Biochemist: A tyrosine on one of the target's helices faces this nanobody. The target is a DUF4864 domain-containing protein from Cyanobacteriota.

Target sequence: MQITETDRASIRIAIERQLQAFRNDDAVGAFVFASPGIQQTFQNPENFMQMVKNYYQPVYRPRSVIFDDLAVVNGSLAQPVLLLGPDEIPVRALYLMEKQLDGTWRIHGCHLVPIENAFESE

Starting nanobody: QLQLVESGGGLVQAGGSMRLSCAASRNIEDYQIGWHRQAPGKQRELVAKIYGGRTYYADSVKGRFTISRDNTKNTVYLQMNSLKVEDTAVYYCAAPHLELFRIYWGQGTQVTVSS

Predicted complex (target, then binder):
Amino acid sequence: MQITETDRASIRIAIERQLQAFRNDDAVGAFVFASPGIQQTFQNPENFMQMVKNYYQPVYRPRSVIFDDLAVVNGSLAQPVLLLGPDEIPVRALYLMEKQLDGTWRIHGCHLVPIENAFESE
Amino acid sequence: QLQLVESGGGLVQAGGSMRLSCAASRNIEDYQIGWHRQAPGKQRELVAKIYGGRTYYADSVKGRFTISRDNTKNTVYLQMNSLKVEDTAVYYCAAPHLELFRIYWGQGTQVTVSS
Repeated sequence: MQITETDRASIRIAIERQLQAFRNDDAVGAFVFASPGIQQTFQNPENFMQMVKNYYQPVYRPRSVIFDDLAVVNGSLAQPVLLLGPDEIPVRALYLMEKQLDGTWRIHGCHLVPIENAFESE
Repeated sequence: QLQLVESGGGLVQAGGSMRLSCAASRNIEDYQIGWHRQAPGKQRELVAKIYGGRTYYADSVKGRFTISRDNTKNTVYLQMNSLKVEDTAVYYCAAPHLELFRIYWGQGTQVTVSS
């Protein structure tokens, strides 16, 4: 598993630009960072945007975004990101990253893991 | 693979109540589960969602609908009270995939509210 500094930067940029596209309600701009498999599944940017609005609110409207170190999860490259959603409840987003043939990176999946401990126990 | 099967739909008079069930083929404790509806000629819309101990309701159903979950039965319920004709729709249970950007959908159950 050979991950260069250029790869780390490119992965971070892809996620940041998709998050910015969601903030701007730019469905086309967000969809271009999705992998070909995700694009085939949703067929158009508006379907993808609606799915994100319905089930990925911390991704759609994060109040804060904190990147953690890249990891390998089940043989796949993952970018963990701590997100604080509109309800101020934190989640850990595991972005599954896919390198394209042209060397660019796209988002193939996003697993949201709730953090129900310290932030809610106050 | 997660499979979702809705039941409990039917015909009900306006002002009445109905309970929908969404049975899952496996443990759903880690899933967000949502109820959506699609009225004729309209887009499918999220009505209610449950994730852990947190719930969400669309403004059009707040105070009338209640979503709940029984993890021991792998089942999510939608209790619908004070039903209106405009609640007439096919109701779908849905859950996002745990790792991929995709949604598992049930087949849907028809709810018809007569005046």

How does the binder meet that tyrosine?

Structural biologist: All structures and outcomes here come from computation, not measurement. Numbering runs sequentially along each chain, without an antibody scheme. The tyrosine is target Y55, surrounded by binder Q32, H36, K49, P96 and I103. Nearby, the binder's CDR3 loop hydrogen-bonds to a target strand and puts F101 in a largely hydrophobic pocket.

Biochemist: What happens to binding in the first trial, with F to W at position 101?

Structural biologist: It probably stays level. Tryptophan keeps phenylalanine's contacts with target I38, F48, M51, Y56, I107, G109 and C110 and adds F42, while binder L100 meets target H108. The pocket seems to accept the larger ring without clear benefit, so the start remains the best design so far.

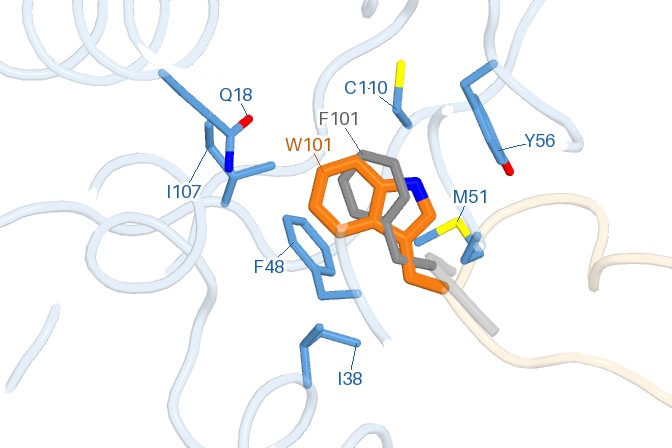
F to W at position 101, with the old side chain gray, the new one orange, and target residues including I38, F48 and Y56 blue. The close-ups each come from a single predicted structure, whose polar contacts are dashed; the description keeps to bonds found in a majority of the models.

Biochemist: Does G to N at position 34 strengthen binding?

Structural biologist: No, predicted binding gets weaker. This CDR1 glycine only grazes target Y55, and the asparagine variant has no reliable modelled placement. A polar side chain may crowd the tyrosine.

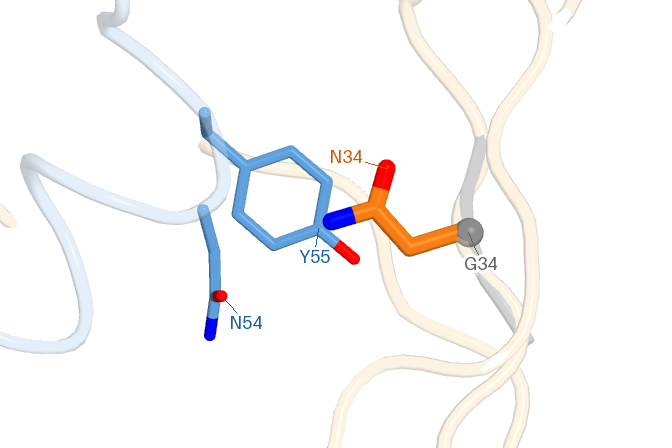
G to N at position 34, overlaid on the earlier pose beside target N54 and Y55.

Biochemist: After R to Y at position 102, does binding go down?

Structural biologist: No, it is predicted to stay level. The CDR3 arginine skims target T41 and F42, whereas tyrosine rests against T41. Binder I103 gains target F42, but binder R54 loses target I89. These shifts may cancel, and arginine stays.

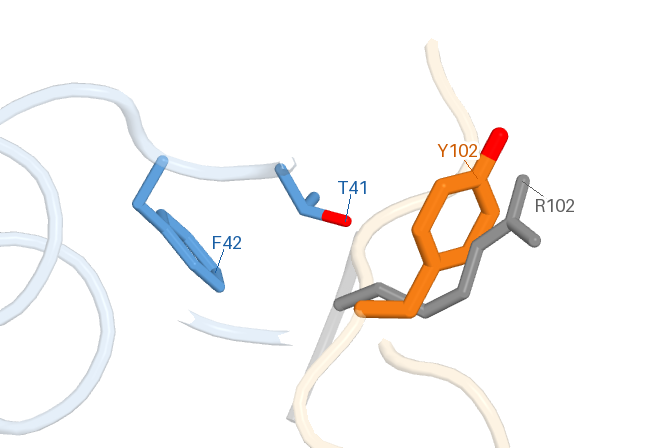
R to Y at position 102, with target T41 and F42.

Biochemist: How does R to I at position 54, with H to V at position 97, compare with the best design so far?

Structural biologist: It probably underperforms. Beforehand, R54 in CDR2 lies against target I89, and H97 in CDR3 brushes target Y56. The variant's position is uncertain, and neither substitution can be blamed separately.

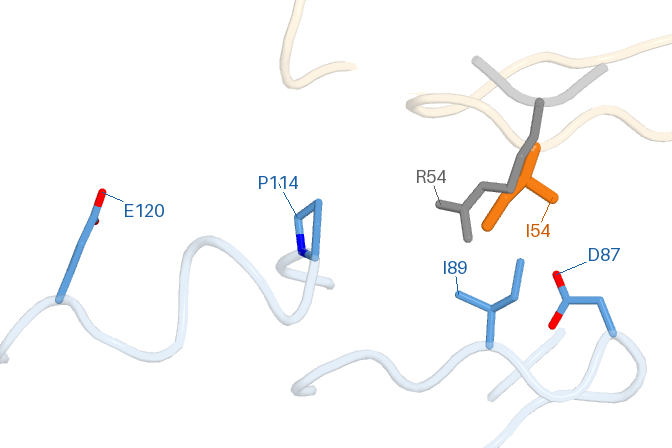
R to I at position 54, with target D87, I89, P114 and E120.

Biochemist: What would P to F at position 96 do to target engagement?

Structural biologist: Probably weaken it. This CDR3 proline nestles against target Y55 and Y56, and no dependable complex emerges with phenylalanine. The larger ring may not fit, or the loop may need proline's rigidity.

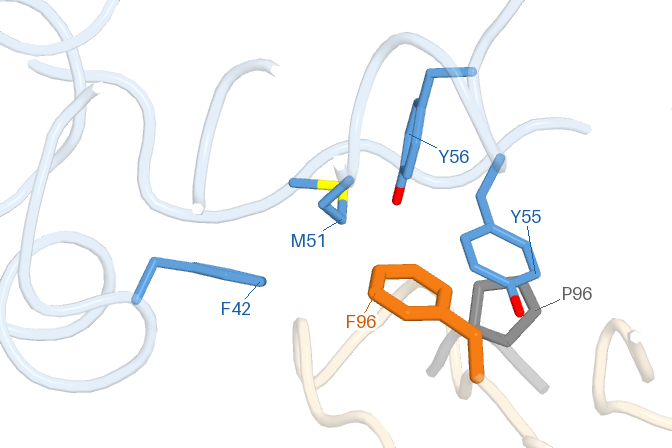
P to F at position 96, with target F42, M51, Y55 and Y56.

Biochemist: What happens with E to I at position 99 plus F to W at position 101?

Structural biologist: Binding probably deteriorates. Binder E99 makes a backbone hydrogen bond with target C110, beside the pocket, but the variant cannot be placed reliably. Tryptophan alone is tolerated, so suspicion falls on isoleucine or the pairing. A branched side chain might disturb the backbone there.

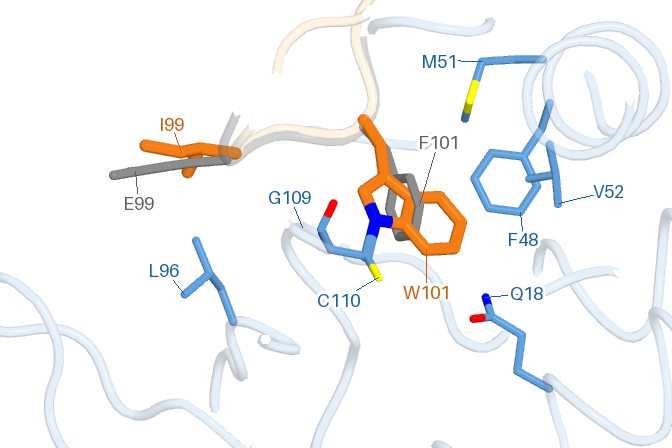
E to I at position 99 and F to W at position 101, with target residues including F48, L96 and C110.

Biochemist: Does P to W at position 96, with F to Y at position 101, strengthen binding?

Structural biologist: No, it is expected to weaken. The original residues touch the target's two tyrosines and pocket, while the new contacts are uncertain. Bulk at 96 may again be the trouble, though burying a hydroxyl at 101 could also cost something.

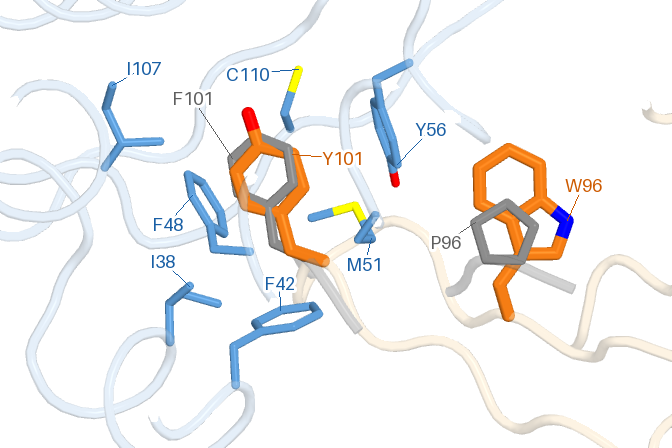
P to W at position 96 and F to Y at position 101, with target residues including F48, M51 and Y56.

Biochemist: Does binding drop after K to A at position 49?

Structural biologist: Yes, in the prediction it does. This CDR2 lysine hydrogen-bonds to the backbone of target N54 and lies along Y55. Alanine yields no convincing arrangement, plausibly because a methyl group can replace neither interaction.

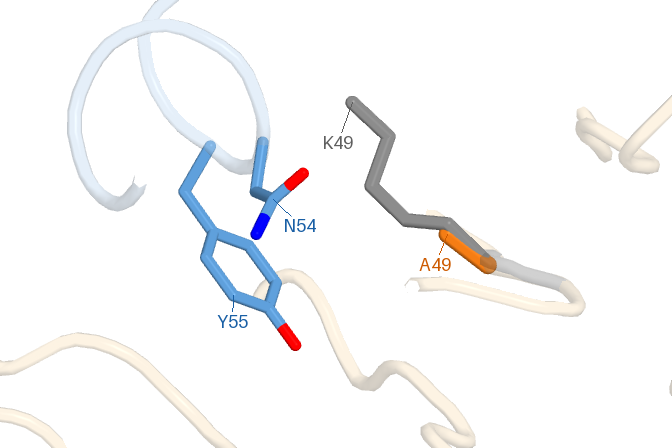
K to A at position 49, overlaid on the earlier pose beside target N54 and Y55.

Biochemist: How does R to V at position 102 compare?

Structural biologist: It probably matches the best design so far, which is still the start. Valine, like arginine, hardly reaches target T41 and F42. Such different side chains faring alike suggests a peripheral position.

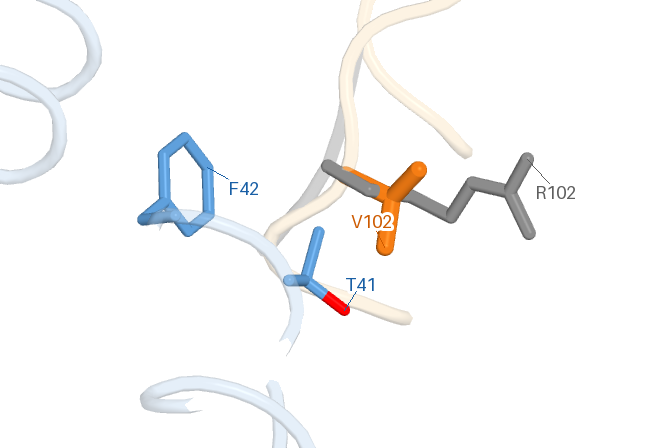
R to V at position 102, with target T41 and F42.

Biochemist: What do you expect from L to A at position 98 with E to H at position 99?

Structural biologist: Probably weaker engagement. Binder L98 touches target H111 and hydrogen-bonds to it through the backbone, while E99 pairs with target C110. The variant has no trustworthy pose. Either substitution could unsettle this stretch of CDR3.

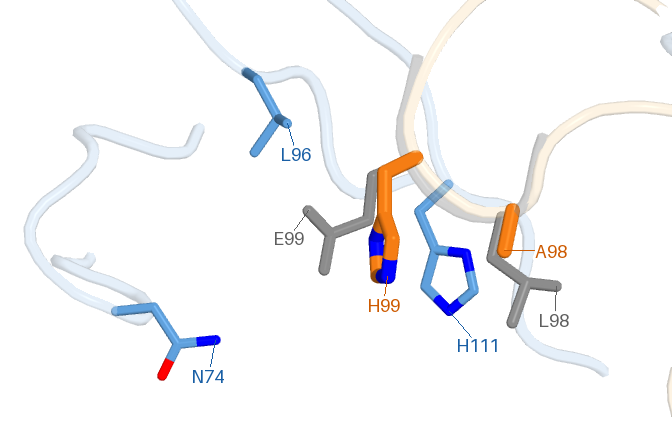
L to A at position 98 and E to H at position 99, with target N74, L96 and H111.

Biochemist: What happens when the binder carries F to W at position 101 and I to M at position 103?

Structural biologist: Binding probably improves, and both carry forward. W101 keeps the pocket contacts and adds target Q18. M103 keeps target M51 and Y55 and adds F42, and binder L100 gains target H108. Since tryptophan alone is neutral, methionine seems to make the difference, perhaps by flexing around the larger ring. Its effect without tryptophan is untested.

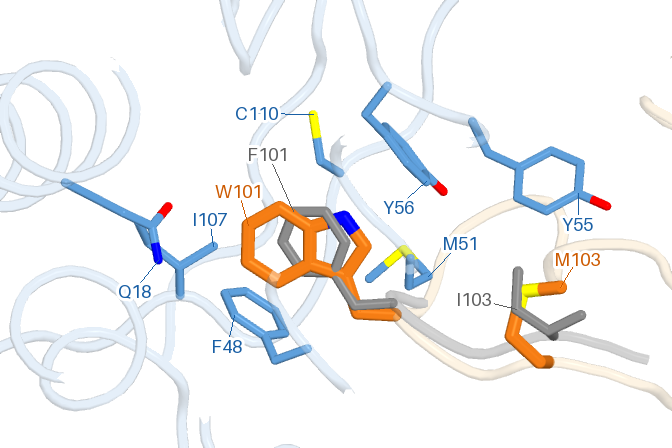
F to W at position 101 and I to M at position 103, with target residues including Q18, M51 and Y55.

Biochemist: Does L to I at position 100 strengthen binding?

Structural biologist: Yes, the predicted gain is large, making this the best design so far. Both side chains lie against target H108, and contacts actually disappear between binder E99 and target H111, binder W101 and target Q18, and binder M103 and target F42. The contacts don't explain the gain, though isoleucine's preference for an extended backbone might suit the neighbouring target strand.

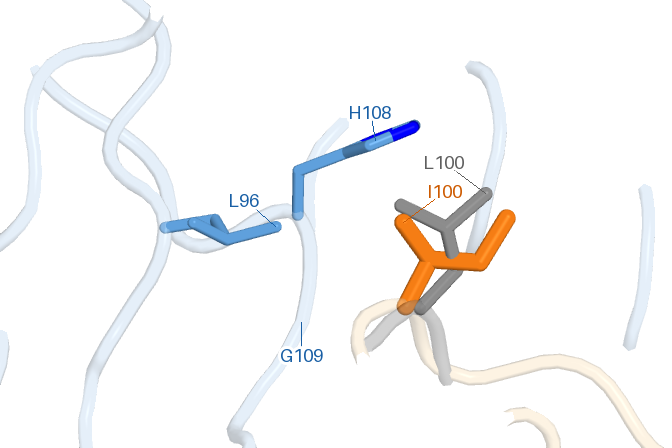
L to I at position 100, with target L96, H108 and G109.

Biochemist: After Y to K at position 51 and M to L at position 103, does binding go down?

Structural biologist: Yes, it probably does. Y51 in CDR2 rests on target P114, whereas lysine merely brushes L112. Leucine retains methionine's contacts with target M51 and Y55, and binder E99 regains target H111. Losing the aromatic ring is a plausible cause, but this trial cannot separate the substitutions.

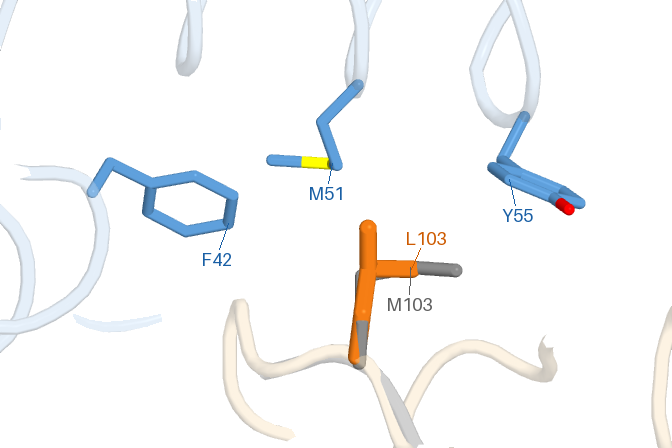
M to L at position 103, with target F42, M51 and Y55.

Biochemist: How does Y to W at position 51 compare with the best design so far?

Structural biologist: It probably outperforms it, and is kept. Tryptophan retains target P114 and extends to V91 and L112, so its broader ring seems to cover this hydrophobic patch better. Binder W101 also picks up target A34.

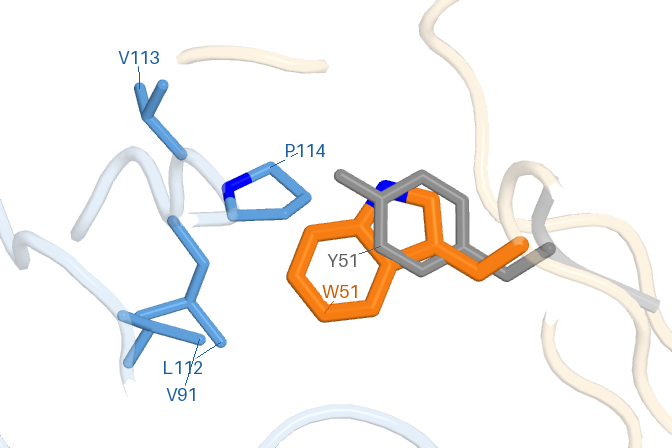
Y to W at position 51, with target V91, L112, V113 and P114.

Biochemist: What would W to H at position 101 mean for engagement?

Structural biologist: Probably much weaker engagement. Tryptophan spans the pocket and makes a backbone hydrogen bond with target H108. Histidine loses that bond and touches only target I38, F42 and F48, presumably being too small and polar. New contacts from binder W51 to target V113 and binder L98 to target H111 don't compensate.

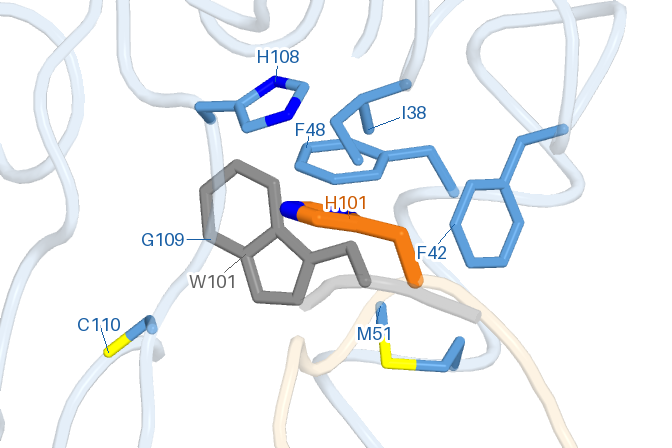
W to H at position 101, with target residues including I38, F42, F48 and H108.

Biochemist: What happens to binding with W to L at position 51?

Structural biologist: It probably deteriorates sharply. Tryptophan covers target V91, L112 and P114, while leucine makes no consistent contact. Hydrophobicity alone seems insufficient without the ring's reach.

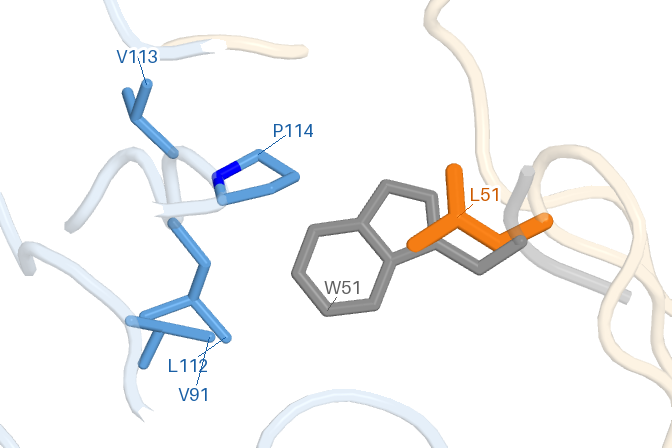
W to L at position 51, with target V91, L112, V113 and P114.

Biochemist: Does Q to F at position 32 strengthen binding?

Structural biologist: No, predicted binding gets far weaker. This CDR1 glutamine lies against target Y55 and hydrogen-bonds to its backbone. Phenylalanine's side chain cannot make that bond, which may be why the variant has no well-defined placement.

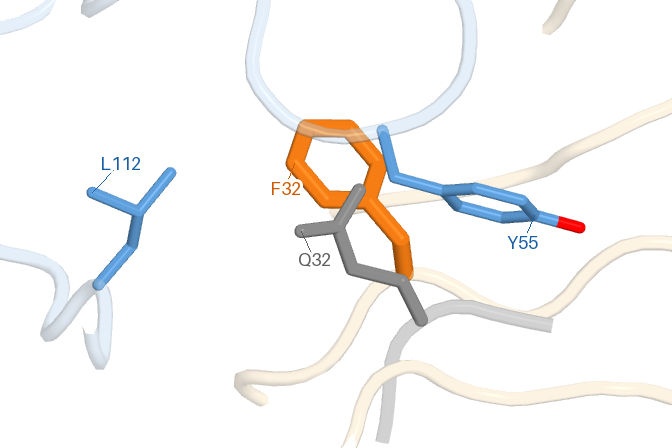
Q to F at position 32, with target Y55 and L112.

Biochemist: Does binding fall after G to A at position 34?

Structural biologist: Yes, it is predicted to fall steeply. Alanine sits against target Y55, which glycine scarcely touches, so more contact is not always better. With asparagine also losing here, I infer that the tyrosine needs the space glycine leaves.

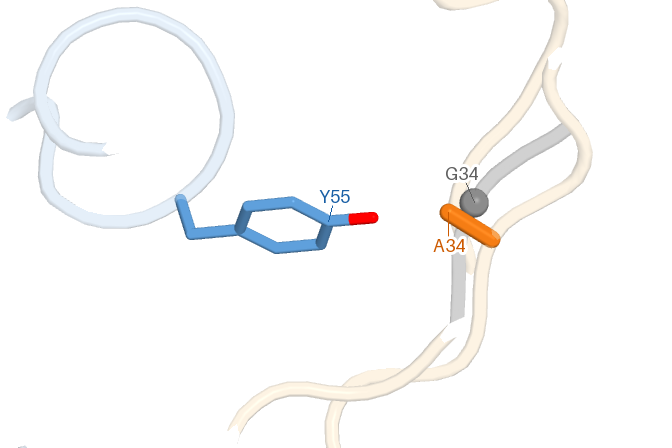
G to A at position 34, with target Y55.

Biochemist: Which design is best overall?

Structural biologist: The one carrying W51, I100, W101 and M103. It is predicted to bind far better than the start, with a confidently modelled interface.

Final sequence: QLQLVESGGGLVQAGGSMRLSCAASRNIEDYQIGWHRQAPGKQRELVAKIWGGRTYYADSVKGRFTISRDNTKNTVYLQMNSLKVEDTAVYYCAAPHLEIWRMYWGQGTQVTVSS

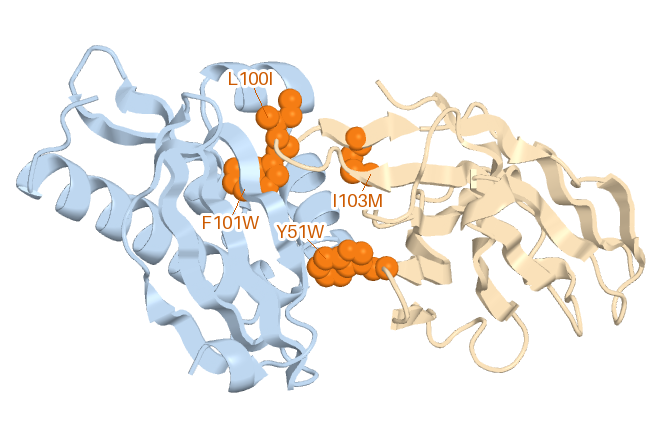
The whole final complex, with the target pale blue, the binder pale orange, and side chains that differ from the start as orange spheres.

Biochemist: So what does this target want from a binder?

Structural biologist: The predictions favor large aromatics at two binder positions: tryptophan at 51 over target V91, L112 and P114, and tryptophan at 101 in the pocket, accompanied by methionine at 103. Along the target strand, they favor isoleucine at binder position 100, flanked by backbone hydrogen bonds to target H108 and C110.

Around target Y55, they favor keeping the binder's hydrogen-bonding Q32 and K49, compact P96 and tiny G34. Binder H36 also hydrogen-bonds there, but no trial tests it. Position 102 tolerates variety. Predicted binding suffers with a side chain at 34, a bulky ring at 32 or 96, alanine at 49, leucine at 51 or histidine at 101. Substitutions at binder positions 54 and 97 to 99 also call for caution, although they appear only in pairs.